# Tuning a nanobody against a LytR/AlgR response regulator

The starting design is a 123-residue nanobody (VHH) that rests its CDR loops and part of its framework against a LytR/AlgR family response regulator from Blautia. All structures and binding outcomes described here are computed predictions, not measurements.

Target sequence: MDITYVENIGRNVRYNLQSGRKIEAGRRNGTFEEVVAPLADEKEFVQTHKSFFVNLKYIKSIRENHVLLDNGTEIPVAKRRKTELQNKYMAYTFGDEII

Starting design: QVQLQESGGGLVQAGGSLRLSCTASGRTFILNFDGWFRQAPGKDREFVAAIYVNDGQADNAGSVKGRFTISRDNAKNTVYLQMNSLKPEDTAVYYCAAVEELPDGPKRRKRYWGQGTQVTVSS

Computed backbone of the complex, before any changes:
């Protein structure tokens, strides 16, 4: 199961798979951050917005107010999260090693 | 094989401007993105600006937004960083970088770094 992004919709959580399949996790118990916390421990995910948690592997580009995914989906980026997103994406893209 | 060569660095007074160039030899049209990074003495390398090859969109670090502009000339295989309103804290070695997505596997990427060009901004 390869997740491209996770979305909070009201009290429900949707897992969007690379295949295009969507898994509805039903009514969440706890905050969105608490529900996605197991994925947050993995290096390849970043929260771009209070309602969106994105797999760095599938980011095609970072725009002013959103990320564009490989499949053309646009995911919002909150202003206060932009710098962290840039840093994580660049570390993922270029690795941890500095020339 | 891709090699990147930076040029255009130097000494400039605060408030001045410089234009950096990064030319790729052996570059293909498959590169997904080019970027500029910088590293001041004793500090970690930091992101400065990126341009995405497929749609020409740019993204800048907050610390340089409004002052630095990244652009690309595809015919010359060259990426530019126009640096205006330079400040002493912009003093660093500037590196260009590129990412090539390889066609022969799922999400295979190859990373390229230039050797760096020194920019020194005097007060």

Residues are numbered sequentially along each chain, not by an antibody scheme.

A target helix presents M90, T93 and F94 to a hydrophobic face formed by binder residues F33, F37, F47, A97, V99 and W113, while binder R111 hydrogen-bonds to the backbone of target T93. CDR2 lies along a neighbouring target strand, with binder Y52 against target S61 and I62, and binder D55 and Q57 at target R63. Binder D59 reaches both the strand and the helix.

## The CDR2 contacts and the helix end

Here is the takeaway for Y52E+D55G+R111D: predicted binding deteriorates sharply from that of the starting design, which serves as the reference until a candidate surpasses it. In the reference, binder Y52 and R111 hydrogen-bond to the target backbone at I62 and T93, and binder D55 forms a salt bridge with target R63. Carboxylates cannot donate hydrogen bonds, and glycine cannot form a salt bridge. The candidate has no reliable pose, however, and no single substitution can be blamed.

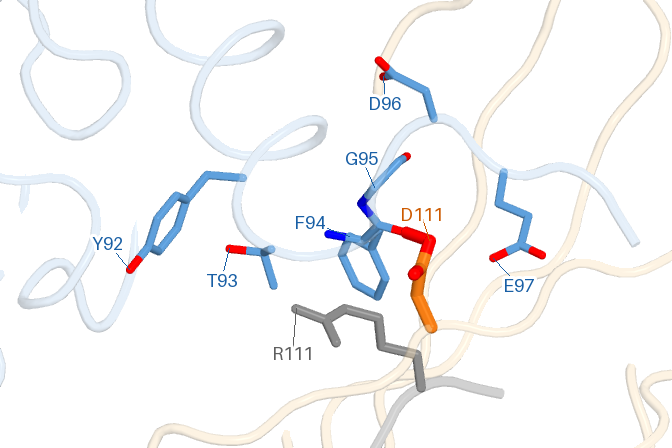
R111D is shown near target Y92, T93 and F94, with the old side chain gray, the new one orange and target residues blue. These views use one predicted model apiece and draw its polar contacts as dashes; a bond that most other predictions lack is treated as absent in the text.

Y52L, within the binding region, is predicted to disfavor binding. The tyrosine lies against target S61 and I62 and bonds to the I62 backbone, whereas the leucine candidate cannot be placed with confidence. Hydrophobic character alone seems insufficient here.

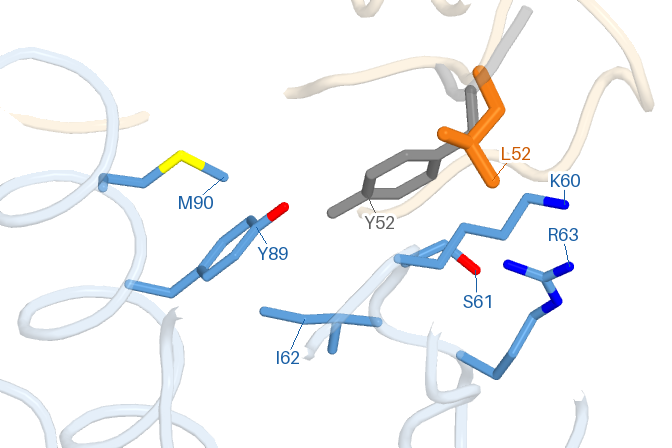
Y52L is laid onto the reference pose beside target S61, I62 and Y89.

For the D59N variant, we would expect weaker binding than the reference's. Binder D59 touches target I62, hydrogen-bonds to Q86 and forms a salt bridge with K82. Asparagine has nearly the same shape but no charge, so the loss probably reflects the pairing with K82, although there is no dependable pose to confirm this.

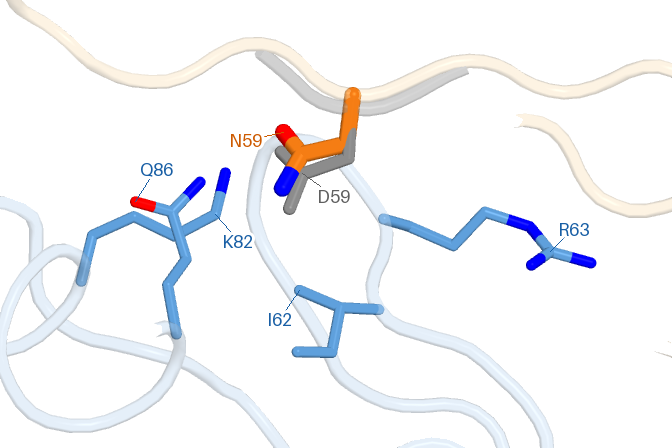
D59N is overlaid on the reference pose near target I62, K82 and Q86.

With Q57N in place, the binder is predicted to outperform the reference. Both amides rest against target R63, so the contacts do not explain the gain. Asparagine is shorter and may give up less freedom on binding. This candidate becomes the reference.

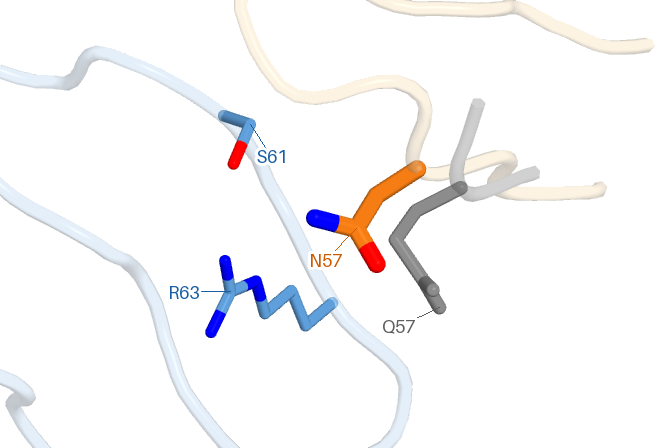
Q57N appears beside target S61 and R63.

## The F94 patch and the neighbouring strand

The takeaway for A97L is that modelled binding deteriorates greatly. Binder A97 sets its methyl group directly against target F94, and with leucine no convincing pose emerges. The larger side chain probably takes up space that the target's ring needs.

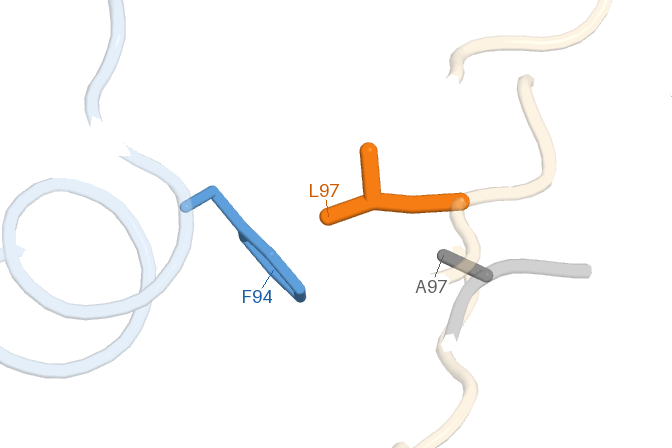
A97L is shown next to target F94.

Y52F+A58T, within CDR2, disfavors binding in the prediction. In the current reference, binder Y52 contacts target S61, I62 and Y89, and phenylalanine does the same. Binder A58 has no steady contact, while threonine grazes target I62, and binder N57 gains a hydrogen bond to the I62 backbone. These contacts do not account for the decline, and either substitution could be responsible.

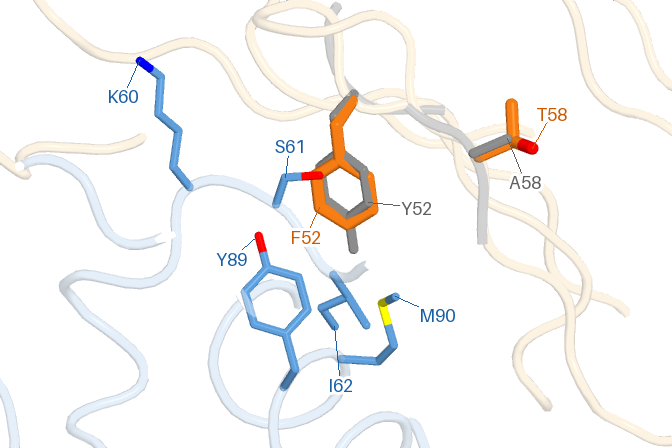
Y52F+A58T is shown with target S61, I62 and Y89.

For Y52V, we would expect binding to be much weaker than the reference's. The tyrosine ring spans target S61, I62 and Y89, a distance that short, branched valine is unlikely to cover. As with leucine, the pose becomes uncertain, suggesting that this site needs a broad, flat side chain.

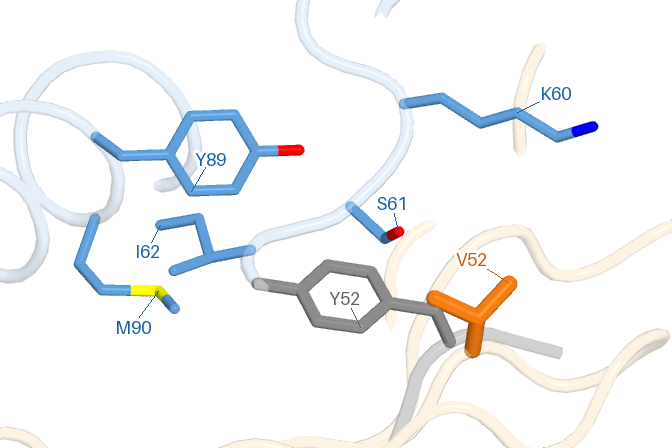
Y52V is laid onto the reference pose near target S61, I62 and Y89.

With D59E in place, the binder is computed to underperform the reference. Glutamate keeps the contact with target I62 and the hydrogen bond to Q86, but loses the salt bridge to K82. Binder N57 gains a bond to the I62 backbone, while binder Y52 and N54 lose touch with target I62 and K60, respectively. Together with D59N, this suggests that position 59 needs a negative charge held at aspartate's length.

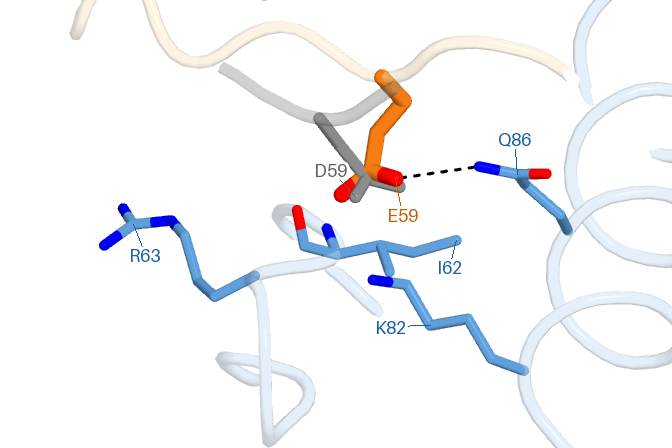
D59E appears among target I62, K82 and Q86.

The takeaway for A98V is that predicted binding holds about steady. Alanine and valine both only brush target F94, so the added bulk seems to contribute little. The reference keeps alanine.

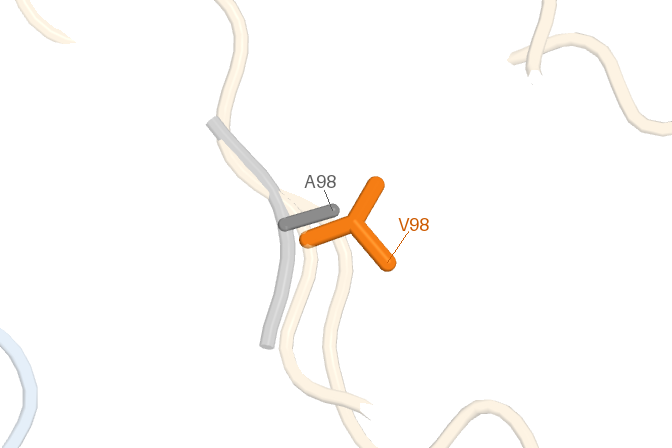
A98V is shown with no target residue close enough to be drawn.

Y52V+D55P, within the binding region, is predicted to strongly disfavor binding. It removes both the ring at binder position 52 and the aspartate that, in this reference, hydrogen-bonds to target S61 and pairs with R63. No trustworthy pose results. Since Y52V alone is already very damaging, the proline's own effect cannot be judged.

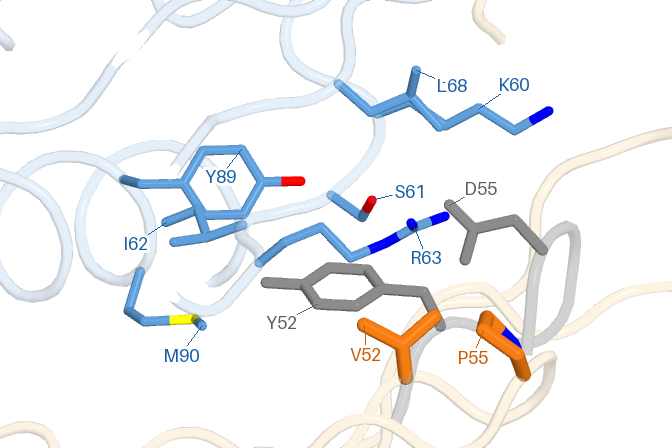
Y52V+D55P is shown beside target S61, I62, R63 and Y89.

For the Y52K+D59T variant, we would expect far weaker binding than the reference's. A flexible, charged chain replaces the ring beside target I62 and Y89, and threonine cannot form aspartate's salt bridge with target K82. The candidate's placement is unresolved, but the earlier single substitutions suggest that both changes may hurt.

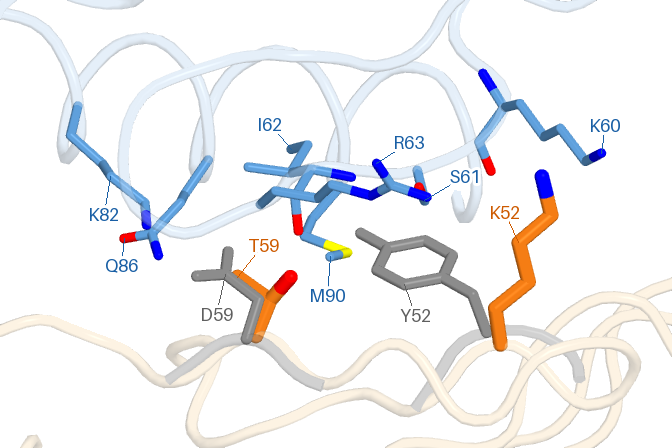
Y52K+D59T is overlaid on the reference pose near target I62, K82 and Q86.

## The helix face and its rim

With A50V in place, the binder is expected to outperform the reference. Alanine scarcely reaches target M90, whereas valine nestles against both M90 and F94, plausibly filling a hydrophobic gap. The surroundings adjust too: binder Y52 and R111 gain hydrogen bonds to the target backbone at I62 and Y92, while binder F33, Y52 and N54 lose their packing against target M90, I62 and K60, respectively. A50V joins Q57N in the reference.

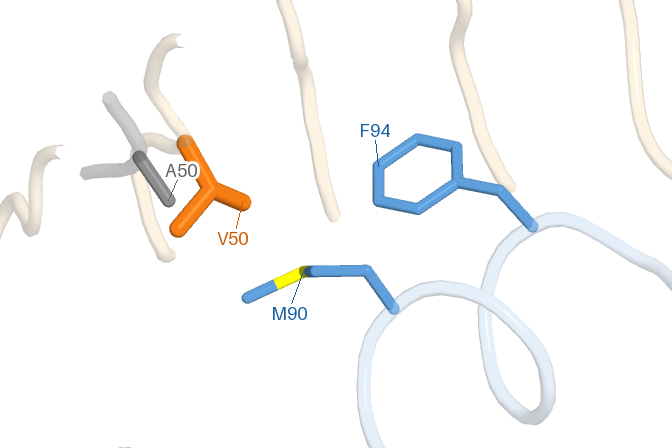
A50V is shown with target M90 and F94.

Here is the takeaway for T28S+F33K: predicted binding improves. Binder position 28 makes no lasting target contact before or after. At position 33, phenylalanine lies against target T93 and F94, while lysine lies against Y89 and T93. Binder D55 also loses its hydrogen bond to target S61. Lysine may suit the rim of the patch, where its hydrocarbon stem can pack while its charge stays in water, but its effect is not isolated. Both substitutions are carried forward.

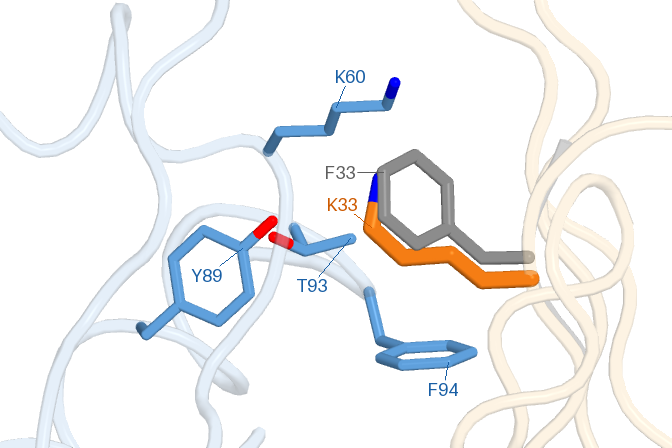
F33K appears near target Y89, T93 and F94.

Y52F+D55E+L102P, within the binder's CDR loops, is predicted to favor binding. Binder F52 gives up tyrosine's hydrogen bond to the target I62 backbone, but extends its packing from S61 to I62 and Y89. Binder N57 leaves target R63 and hydrogen-bonds to S61 and the I62 backbone, and binder D59 regains contact with I62. At binder position 55, a salt bridge with target R63 gives way to packing against K60 and S61. Position 102 has no steady target contact in either form.

Asparagine may be taking over the hydroxyl's role. Y52F also appeared in a losing pair on an earlier reference, however, and the gain can be assigned only to the combination, which becomes the reference.

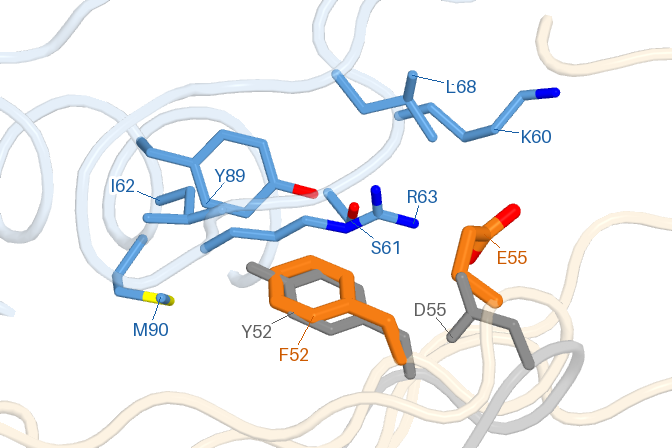
Y52F+D55E is shown with target K60, S61, I62, R63 and Y89.

For K33W, we would expect binding to be much weaker than the reference's. Binder K33 now touches only target T93, whereas tryptophan covers Y89, M90, T93 and F94 and hydrogen-bonds to Y89. Binder E55 also gains a salt bridge with target K60, and binder W113 reaches target E97 and I98. Meanwhile, binder V50 loses target F94, binder D59 loses target I62, and binder R111 loses its bond to the target Y92 backbone. The bulky ring may displace contacts more valuable than those it adds.

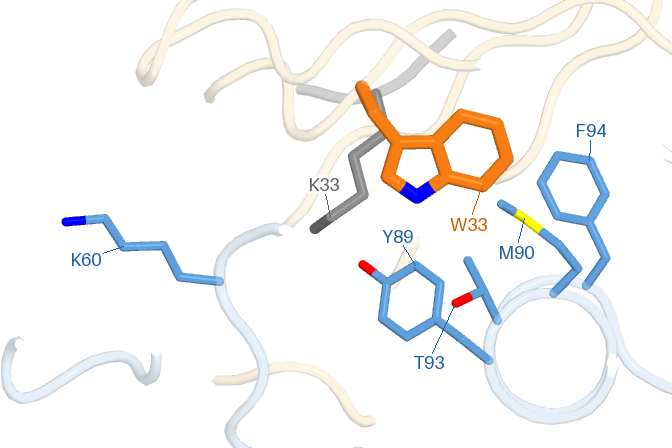
K33W appears beside target Y89, M90, T93 and F94.

## CDR3 and its neighbours at the helix end

With D34E+R109K+R111Y in place, the binder is predicted to fall far short of the reference. Binder D34 and R109 only skim the target, but R111 hydrogen-bonds to the backbone of target Y92 and T93 and rests on F94 and G95. Arginine suits the exposed carbonyls at a helix end, making its loss the likeliest cause. With simultaneous changes and no reliable pose, this remains an inference.

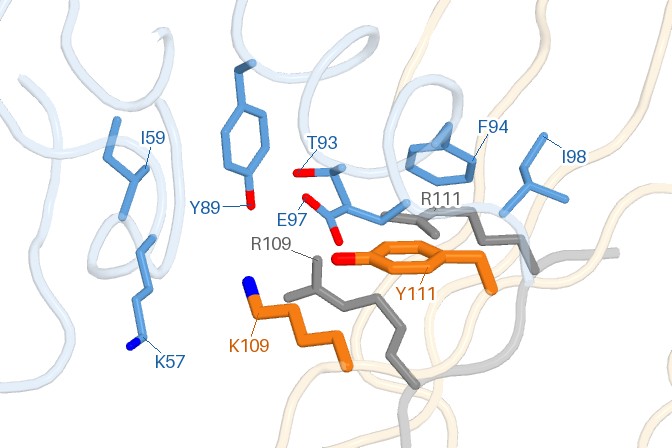
R109K+R111Y is shown near target Y89, T93, F94 and E97.

The takeaway for G35P+N57M+V99I is that computed binding deteriorates. Proline meets target M90 and F94, where glycine hardly reached F94. Methionine leans on target R63 but lacks asparagine's hydrogen bonds to S61 and the I62 backbone, and isoleucine keeps target F94 while losing T93. Binder K33, V50 and R111 also lose their links to target T93, F94 and Y92, respectively. The missing hydrogen bonds are a plausible cause, though any of the substitutions could contribute.

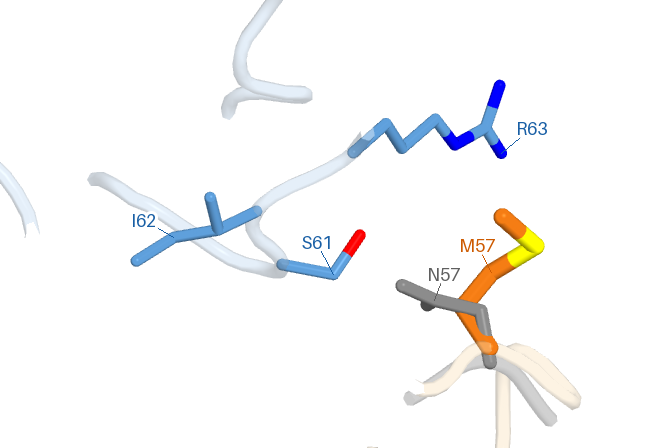
N57M appears with target S61, I62 and R63.

V99A, within the binding region, has a roughly neutral influence on predicted binding. Alanine preserves valine's contact with target F94, although both it and binder K33 lose touch with target T93. Packing against T93 from these positions therefore seems to matter little. The reference retains valine.

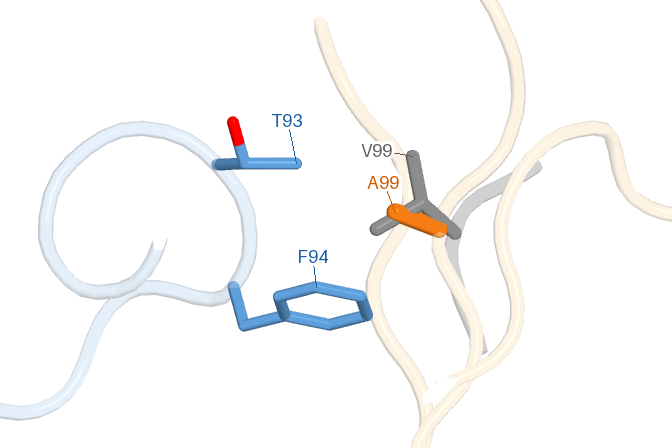
V99A is shown beside target T93 and F94.

## The interface as a whole

The best design carries T28S+F33K+A50V+Y52F+D55E+Q57N+L102P. It has a confidently modelled interface and is predicted to bind far better than the starting design.

Final design: QVQLQESGGGLVQAGGSLRLSCTASGRSFILNKDGWFRQAPGKDREFVAVIFVNEGNADNAGSVKGRFTISRDNAKNTVYLQMNSLKPEDTAVYYCAAVEEPPDGPKRRKRYWGQGTQVTVSS

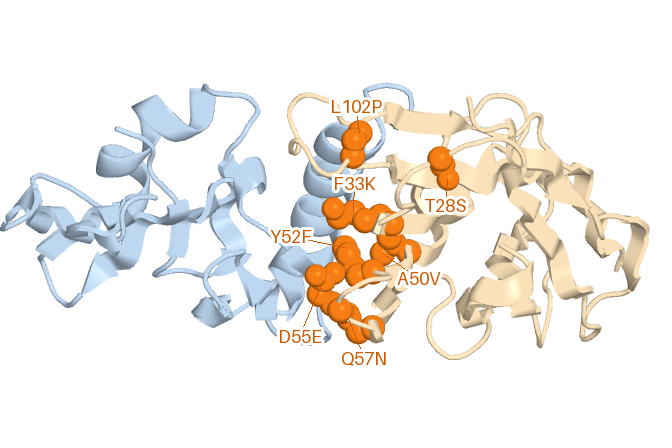
The whole final complex is shown with the target pale blue, the binder pale orange and the side chains that differ from the start as orange spheres.

Around target M90 and F94, the predictions favor a closely fitted hydrophobic surface. Binder F37, F47 and W113 provide its aromatic walls, valine improves on alanine at position 50, and position 97 does much better with alanine than with leucine. Binder positions 98 and 99 accept either alanine or valine. At the rim, lysine is strongly preferred to tryptophan at position 33. Arginine at 111 appears worth keeping for its bonds to the helix end, although it is replaced only alongside other substitutions.

Along the target strand, the predictions favor an aromatic ring at binder position 52, asparagine at 57 to hydrogen-bond with target S61 and I62, and aspartate at 59 to engage target K82 and Q86. The changes to avoid, on this computed evidence, are removing the ring at 52, altering the charge or length of the aspartate at 59, and crowding the helix with oversized side chains at 33 or 97.